# Designing a nanobody against an SprT-like protein

The target is an SprT-like domain-containing protein from Acidobacteriota.

Target sequence: MTKAALKHHRQRVRRALEYVKKRLKLDHEFVVVAGEPKEQFGLLDIQRSDRGTEDKKTWIVTFDADLVAGETMQALRRHAFHEMLHALTWPLFDETEAAIRRIPDSRVRQEVLSRALDARENIVYDLERKVGPLAFPHLPWNEP

Starting nanobody, numbered sequentially along the chain: EVQLVESGGGLVQAGGSLRLSCVASGITHNFYNAAWYRQPPGNERDWVATIHYSYTHYADSVKGRFTVSRDNAKNTLYLQMNSLEPEDTATYYCWDKNLKIWGQGTLVTVSS

In silico complex, binder last:
Amino acid sequence: MTKAALKHHRQRVRRALEYVKKRLKLDHEFVVVAGEPKEQFGLLDIQRSDRGTEDKKTWIVTFDADLVAGETMQALRRHAFHEMLHALTWPLFDETEAAIRRIPDSRVRQEVLSRALDARENIVYDLERKVGPLAFPHLPWNEP
Amino acid sequence: EVQLVESGGGLVQAGGSLRLSCVASGITHNFYNAAWYRQPPGNERDWVATIHYSYTHYADSVKGRFTVSRDNAKNTLYLQMNSLEPEDTATYYCWDKNLKIWGQGTLVTVSS
């Protein structure tokens, strides 16, 4: 993919995130970057920056350029909402992960972490399906 | 330490099929956020397929031929590979985003 095409799709992702942010009156700040093809996971992926201040956290949103190129703007907005749900639930996960890291047995620690991460994904997915249509009734919630 | 263990690799003729499996040793683990990668001989590791809860994604080179899936009852991640081509020859690795660990790899060789 060309540099110009990457810039175009980065801007589409940024617009989708800003759409969700504005509609929900959130104050999250985003840095949008193209993911390396060998390391990118999924259409969009949000992570907290380890360099944000306590007052204002910066969120890094990594996108897969090839997958994004195949998506409509409305579909990107739906995916942006999914990632925002991860950002909104991040403080709970942060505390949960911190507690899990104190488990001394590495096999028990990784099993408990696996279960906690599974639960987080299920909650985010359930909130997306139940709240998404109410907050964003015109987005494509029933499309695969 | 927990390890991802791939299996199911081997030698197969072009047009054939293989199913790769990946398990996490010593724990019960569902592969909600996982991926398959492959490294052809003398080349860099390439992304093959991703599974994220109910969503799957594929590299263009394998679309329609490969299927990633998981079986929560067996705590196993799968890669079903059909219509294999010599260009599919590689070491295949599973990777789990939640555990942030790689498997050891399983070799797939496709002969003409």
């Amino acid at each position: 993919m060309t540099k110009a095409a990457l810039k175009h799709h980065r801007q589409r992702v940024r617009r989708a995130l800003e759409y969700v942010k504005k509609r929900l009156k959130l104050d999250h700040e985003f840095v949008v970057v193209a993911g390396e093809p060998k390391e990118q996971f999924g259409l969009l992926d949000i992570q907290r920056s380890d360099r944000g201040t306590e007052d204002k956290k910066t969120w890094i949103v990594t996108f897969d350029a090839d997958l994004v190129a195949g998506e409509t703007m409305q579909a990107l907005r739906r995916h942006a909402f999914h990632e925002m749900l991860h950002a909104l639930t991040w403080p709970l996960f942060d505390e949960t992960e911190a507690a899990i890291r104190r488990i001394p047995d590495s096999r028990v620690r990784q099993e408990v972490l696996s279960r906690a991460l599974d639960a987080r994904e299920n909650i985010v997915y359930d909130l997306e399906r139940k709240v998404g249509p109410l907050a964003f009734p015109h987005l494509p919630w029933n499309e695969p | 330490e927990v390890q991802l263990v791939e299996s199911g690799g081997g030698l197969v003729q072009a047009g054939g099929s293989l199913r790769l499996s990946c398990v996490a040793s010593g724990i019960t683990h569902n592969f909600y956020n996982a991926a398959w990668y492959r490294q052809p001989p003398g080349n860099e590791r390439d992304w093959v397929a991703t599974i994220h809860y109910s969503y799957t994604h594929y590299a263009d080179s394998v679309k329609g031929r490969f299927t990633v899936s998981r079986d929560n009852a067996k705590n196993t991640l799968y890669l079903q590979m059909n219509s294999l081509e010599p260009e599919d020859t590689a070491t295949y690795y599973c990777w789990d985003k939640n555990l942030k660990i790689w498997g050891q790899g399983t070799l797939v060789t496709v002969s003409s």

All structures and binding outcomes here are predictions drawn from modeled interfaces, not measurements.

## CDR1 and the helix carrying Asp118

The binder's Asn30 only grazes the target's Asp118. What does Asn30→Thr do?

Result: Predicted affinity falls, and the starting design remains the current lead. The model cannot place the variant reliably, and so faint an original contact does not explain why.

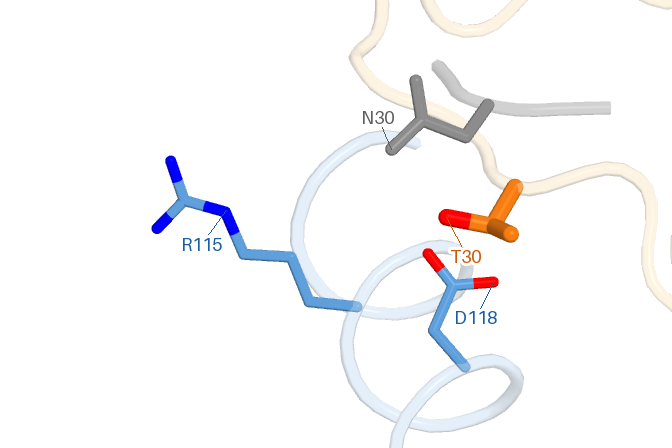
Asn30→Thr near Arg115 and Asp118, with the old side chain gray, the new one orange and target residues blue. In every panel, a dashed line is a polar contact in that particular model; the description keeps to bonds found in a majority of the models.

Ile27 rests on the target's Glu111, and Tyr53, in CDR2, on its Tyr125. How does Ile27→Tyr + Tyr53→Arg fare?

Result: The pair is disfavored by the calculation and dropped. No dependable pose emerges. Added bulk at 27 or new charge at 53 could be responsible, but this round cannot separate them.

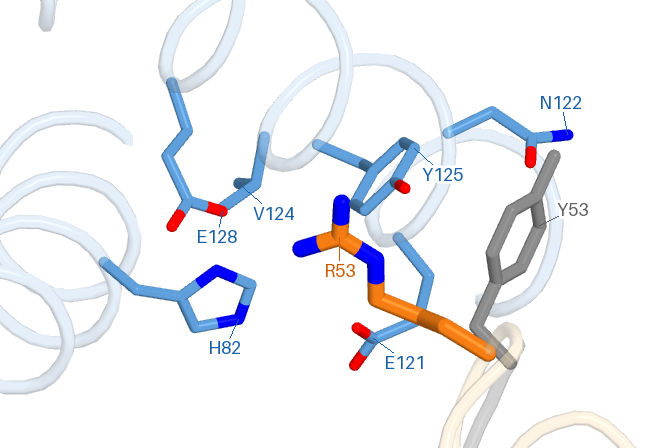
Tyr53→Arg, overlaid on the earlier design's pose, near target Glu121, Asn122, Tyr125 and Glu128.

Tyr32 lies against the target's acidic Asp118. What happens with Tyr32→Lys?

Result: The variant is less likely to bind, by the model, so Tyr32 stays. Its placement is uncertain. A flexible lysine may be a poor substitute for a flat ring here, despite the complementary charge.

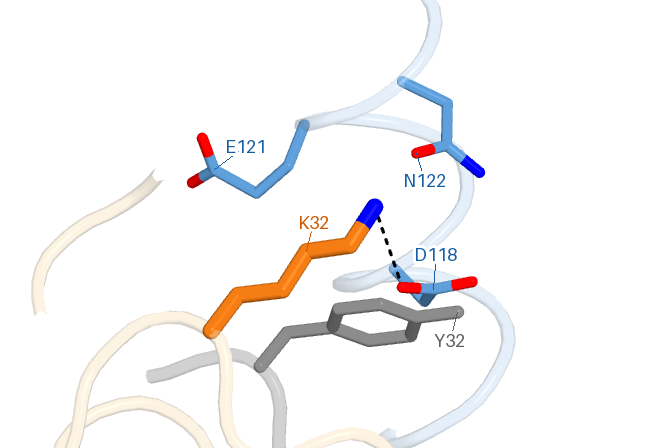
Tyr32→Lys beside target Asp118, Glu121 and Asn122.

## CDR2 near Leu67 and Tyr125

His57 touches the target's Leu67. What follows from His57→Phe?

Result: Predicted affinity rises, making this the current lead. Phe57 reaches the target's Gly42 and Leu43 as well as Leu67, and a nonpolar ring probably suits this greasy patch better than histidine. Elsewhere, the binder's Asn30 gains a hydrogen bond to Asp118, and its Asp46 a salt bridge to Lys38.

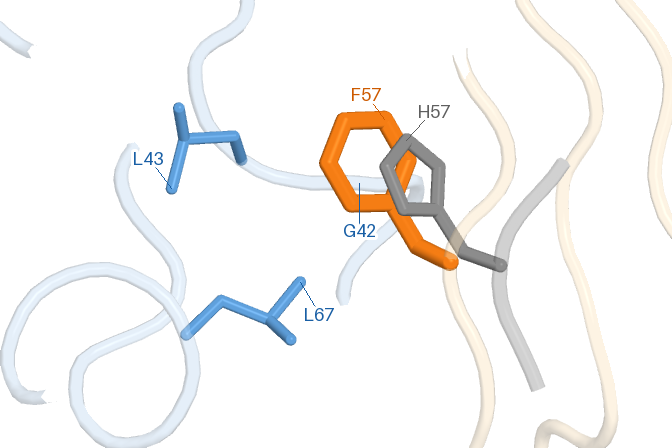
His57→Phe among target Gly42, Leu43 and Leu67.

Tyr53 now contacts the target's Glu121 and Tyr125 and hydrogen-bonds to its Asn122. Where does Tyr53→Ser take the design?

Result: The calculation favors it, and it becomes the current lead. Ser53 merely brushes the target's His82, Tyr125 and Glu128. However, the binder's Tyr32 gains contact with Asn122, its Tyr55 a hydrogen bond to Arg78, and its Glu44 a salt bridge to Lys38. Removing the ring may let neighbors settle more closely.

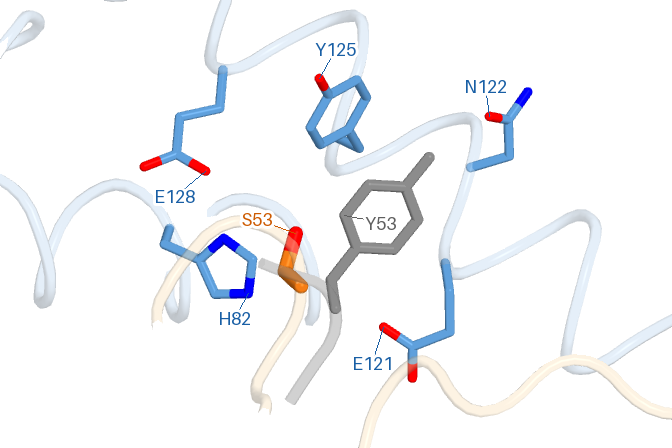
Tyr53→Ser near target His82, Asn122, Tyr125 and Glu128.

## Across the CDR1 and CDR2 surface

Thr28 touches the target's Arg115 and makes backbone hydrogen bonds with its Glu111 and Ser114. What about Thr28→Tyr?

Result: Predicted affinity is essentially unchanged, and Thr28 is retained. Tyrosine preserves those contacts and adds packing and a hydrogen bond with Asp118. An extra polar contact may only repay the cost of displacing water.

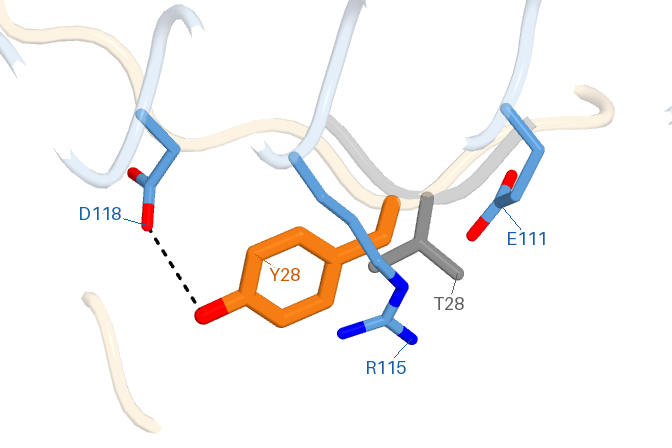
Thr28→Tyr beside target Glu111, Arg115 and Asp118.

Phe57 covers the target's Gly42, Leu43 and Leu67. How does the model respond to Phe57→Gln?

Result: Predicted affinity falls sharply, so Phe57 stays. The complex has no convincing pose. With phenylalanine ahead of both histidine and glutamine, this patch appears to prefer a hydrophobic partner.

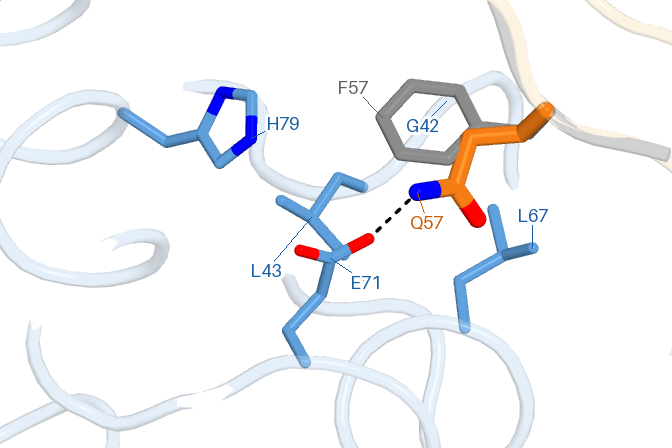
Phe57→Gln near target Gly42, Leu43, Leu67 and His79.

Ile27 leans on the target's Gln110 and Glu111. What is the effect of Ile27→Lys?

Result: It is strongly disfavored by the calculation and discarded. The model finds no trustworthy arrangement. A long, charged side chain may disturb the shape of CDR1, even with a glutamate nearby.

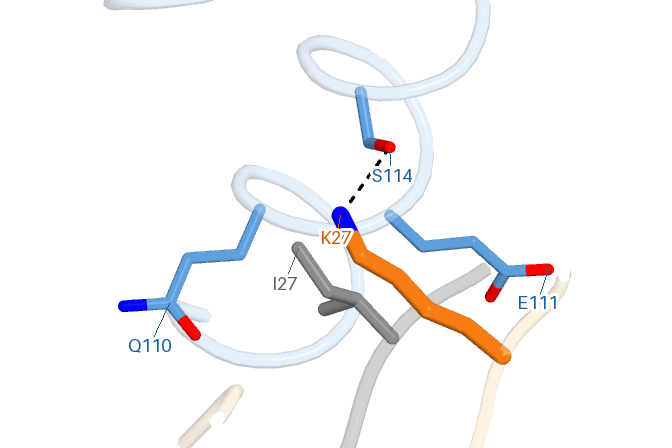
Ile27→Lys near target Gln110, Glu111 and Ser114.

Asn30 hydrogen-bonds to the target's Asp118, while Tyr32 touches its Glu121 and hydrogen-bonds to its Asn122. What does Asn30→Lys + Tyr32→His bring?

Result: By the model, this design is more likely to bind, and both mutations join the current lead. Lys30 lies against Asp118, while His32 takes over hydrogen bonding to it and still touches Glu121. The binder's Trp47 gains contact with Leu67, and its Thr50 and His52 with Phe41. A positive charge beside a compact hydrogen-bonding ring plausibly suits this acidic stretch, though neither mutation can be credited alone.

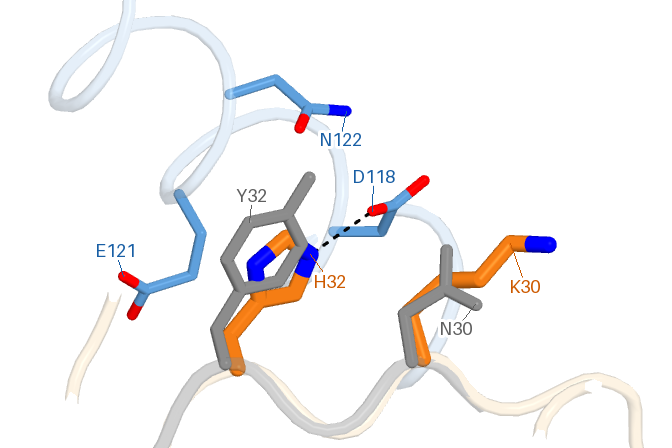
Asn30→Lys + Tyr32→His facing target Asp118, Glu121 and Asn122.

His52 sits against the target's Phe41 and hydrogen-bonds to its Glu83. How does His52→Tyr compare?

Result: Predicted affinity rises, and Tyr52 is carried forward. It keeps both interactions and adds packing against the target's His82 and Glu83, although the binder's Phe57 loses touch with His79. The larger ring probably fills the space better while still donating a hydrogen bond.

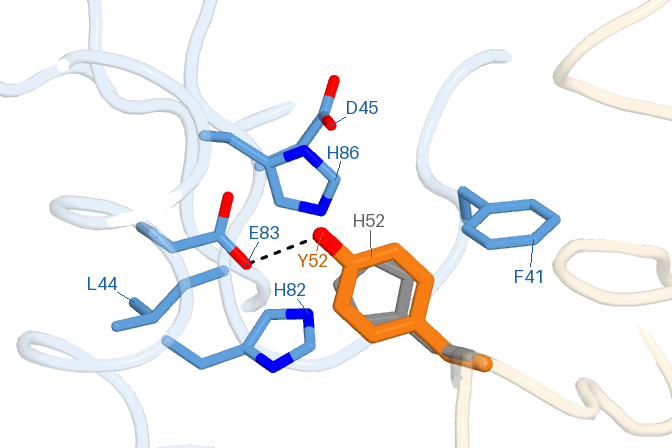
His52→Tyr among target Phe41, His82 and Glu83.

## CDR1 and its neighboring loops

Ile27 still meets the target's Gln110 and Glu111, and Thr28's backbone bonds to its Glu111 and Ser114. What comes of Ile27→Pro + Thr28→Ser?

Result: The variant is much less likely to bind, by the model, and is set aside. It cannot be positioned with confidence. Changing adjacent residues may reshape the loop, but their separate effects are unknown.

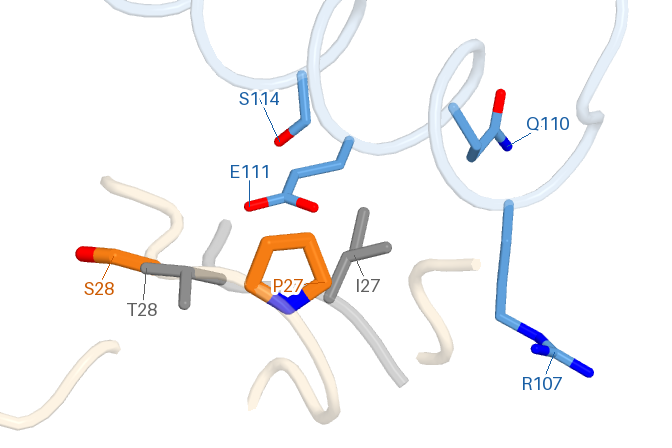
Ile27→Pro + Thr28→Ser near target Gln110, Glu111 and Ser114.

Gly26's backbone hydrogen-bonds to the target's Arg107, while Asn33 touches its Phe41 and hydrogen-bonds to its Glu121. How does Gly26→Tyr + Asn33→Met turn out?

Result: Predicted affinity falls, leaving the current lead in place. Tyr26 rests on Arg107 and Met33 on Phe41, His86 and Glu121, but both original hydrogen bonds disappear. The binder's Asn98 also loses its bond to Glu121. Leaving that carboxylate without these partners may outweigh the added packing.

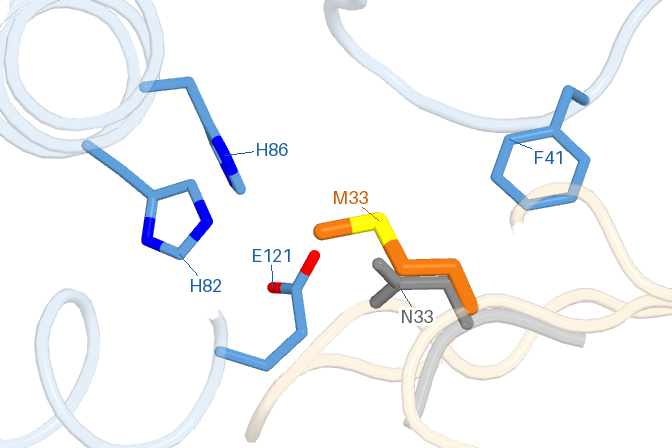
Asn33→Met among target Phe41, His86 and Glu121.

His32 hydrogen-bonds to the target's Asp118 and touches its Glu121, while Ser53 skims its His82 and Tyr125. What if both starting residues return, as His32→Tyr + Ser53→Tyr?

Result: The calculation strongly disfavors the pair, which is not kept. No reliable pose is found, although the starting design accommodated both tyrosines. They may be too bulky alongside the newer Lys30 and Tyr52.

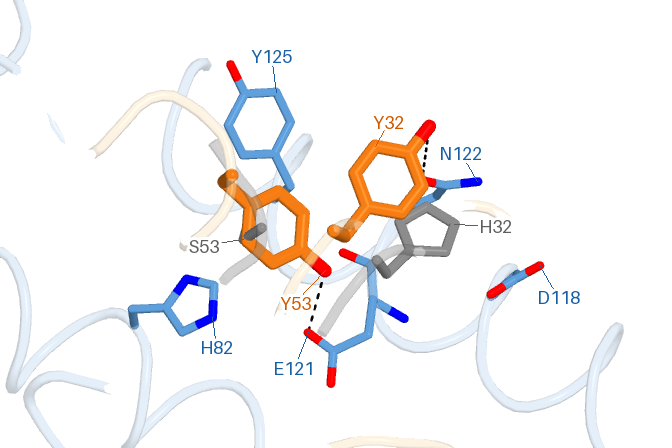
His32→Tyr + Ser53→Tyr near target His82, Asp118, Glu121 and Tyr125.

Ile27 contacts the target's Gln110 and Glu111, whereas Phe31 has no consistent partner on the target. What does Ile27→Pro + Phe31→Leu do?

Result: Predicted affinity rises, and the pair enters the current lead. Neither new residue holds a lasting target contact, and the backbone hydrogen bonds from Gly26 and Thr28 vanish. Instead, the binder's Thr28 gains contact with Arg115, its Trp47 with Phe41, and its Phe57 with His79. The benefit may come indirectly through loop shape. Proline's opposite outcome alongside Ser28 suggests that its company matters.

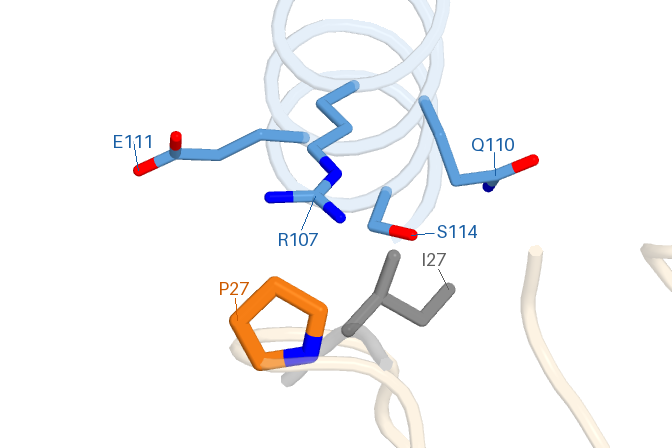
Ile27→Pro near target Arg107, Gln110, Glu111 and Ser114.

Asn33 hydrogen-bonds to the target's Glu121. Asn98, in CDR3, bonds to the target's Arg120 and Glu121 and touches its Leu117. What happens with Asn33→Ser + Asn98→Arg?

Result: Predicted affinity drops steeply, and both asparagines stay. The binding pose becomes uncertain. Serine may be too short to reach Glu121, and arginine may be repelled by Arg120, but neither is tested alone.

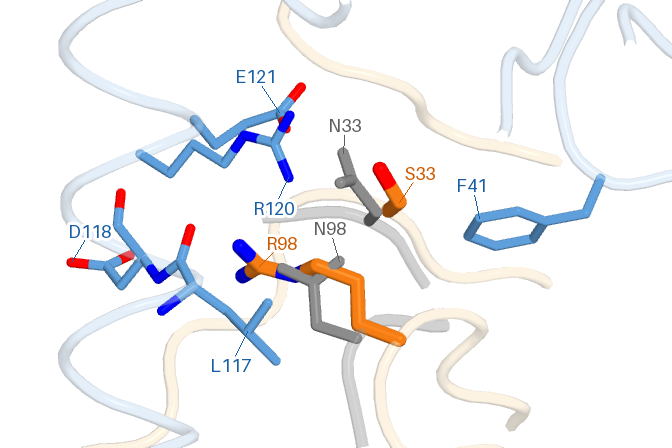
Asn33→Ser + Asn98→Arg near target Leu117, Arg120 and Glu121.

## What this target wants

The best design carries Ile27→Pro + Asn30→Lys + Phe31→Leu + Tyr32→His + His52→Tyr + Tyr53→Ser + His57→Phe. Its modeled interface is confident, and its predicted affinity is far above that of the start.

Final nanobody: EVQLVESGGGLVQAGGSLRLSCVASGPTHKLHNAAWYRQPPGNERDWVATIYSSYTFYADSVKGRFTVSRDNAKNTLYLQMNSLEPEDTATYYCWDKNLKIWGQGTLVTVSS

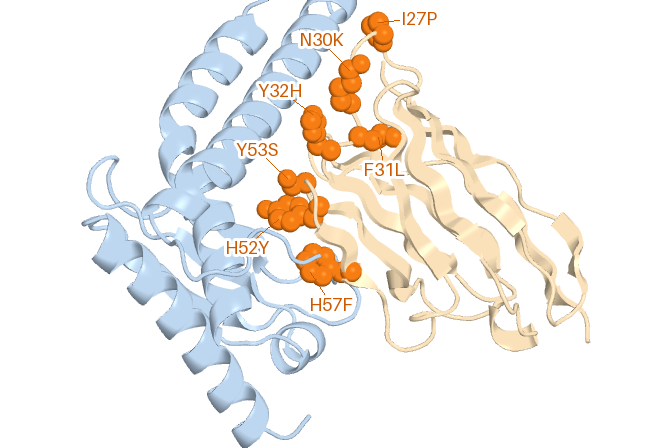
The final complex, with the target pale blue, the binder pale orange and side chains that differ from the start as orange spheres.

The predictions favor aromatic packing around the target's Phe41, supplied by the binder's Trp47, Tyr52 and Trp95, with Tyr52 also hydrogen-bonding to Glu83. They favor a nonpolar ring at binder position 57, over Leu43 and Leu67, and a small residue at 53. The binder's Tyr55 and Lys97, never varied, pair with Glu128 and Asp45.

Along the target's acidic helix, the predictions favor Lys30 with His32 against Asp118, and asparagines at 33 and 98 bonding to Glu121. In CDR1, Pro27 is favored together with Leu31 while Thr28 is retained.

The model argues against polar residues at 57, lysine at 27 or 32, threonine at 30, restoring tyrosines at both 32 and 53, and combinations that strip Glu121 of its partners. Neither a nearby opposite charge nor an added contact guarantees higher predicted affinity.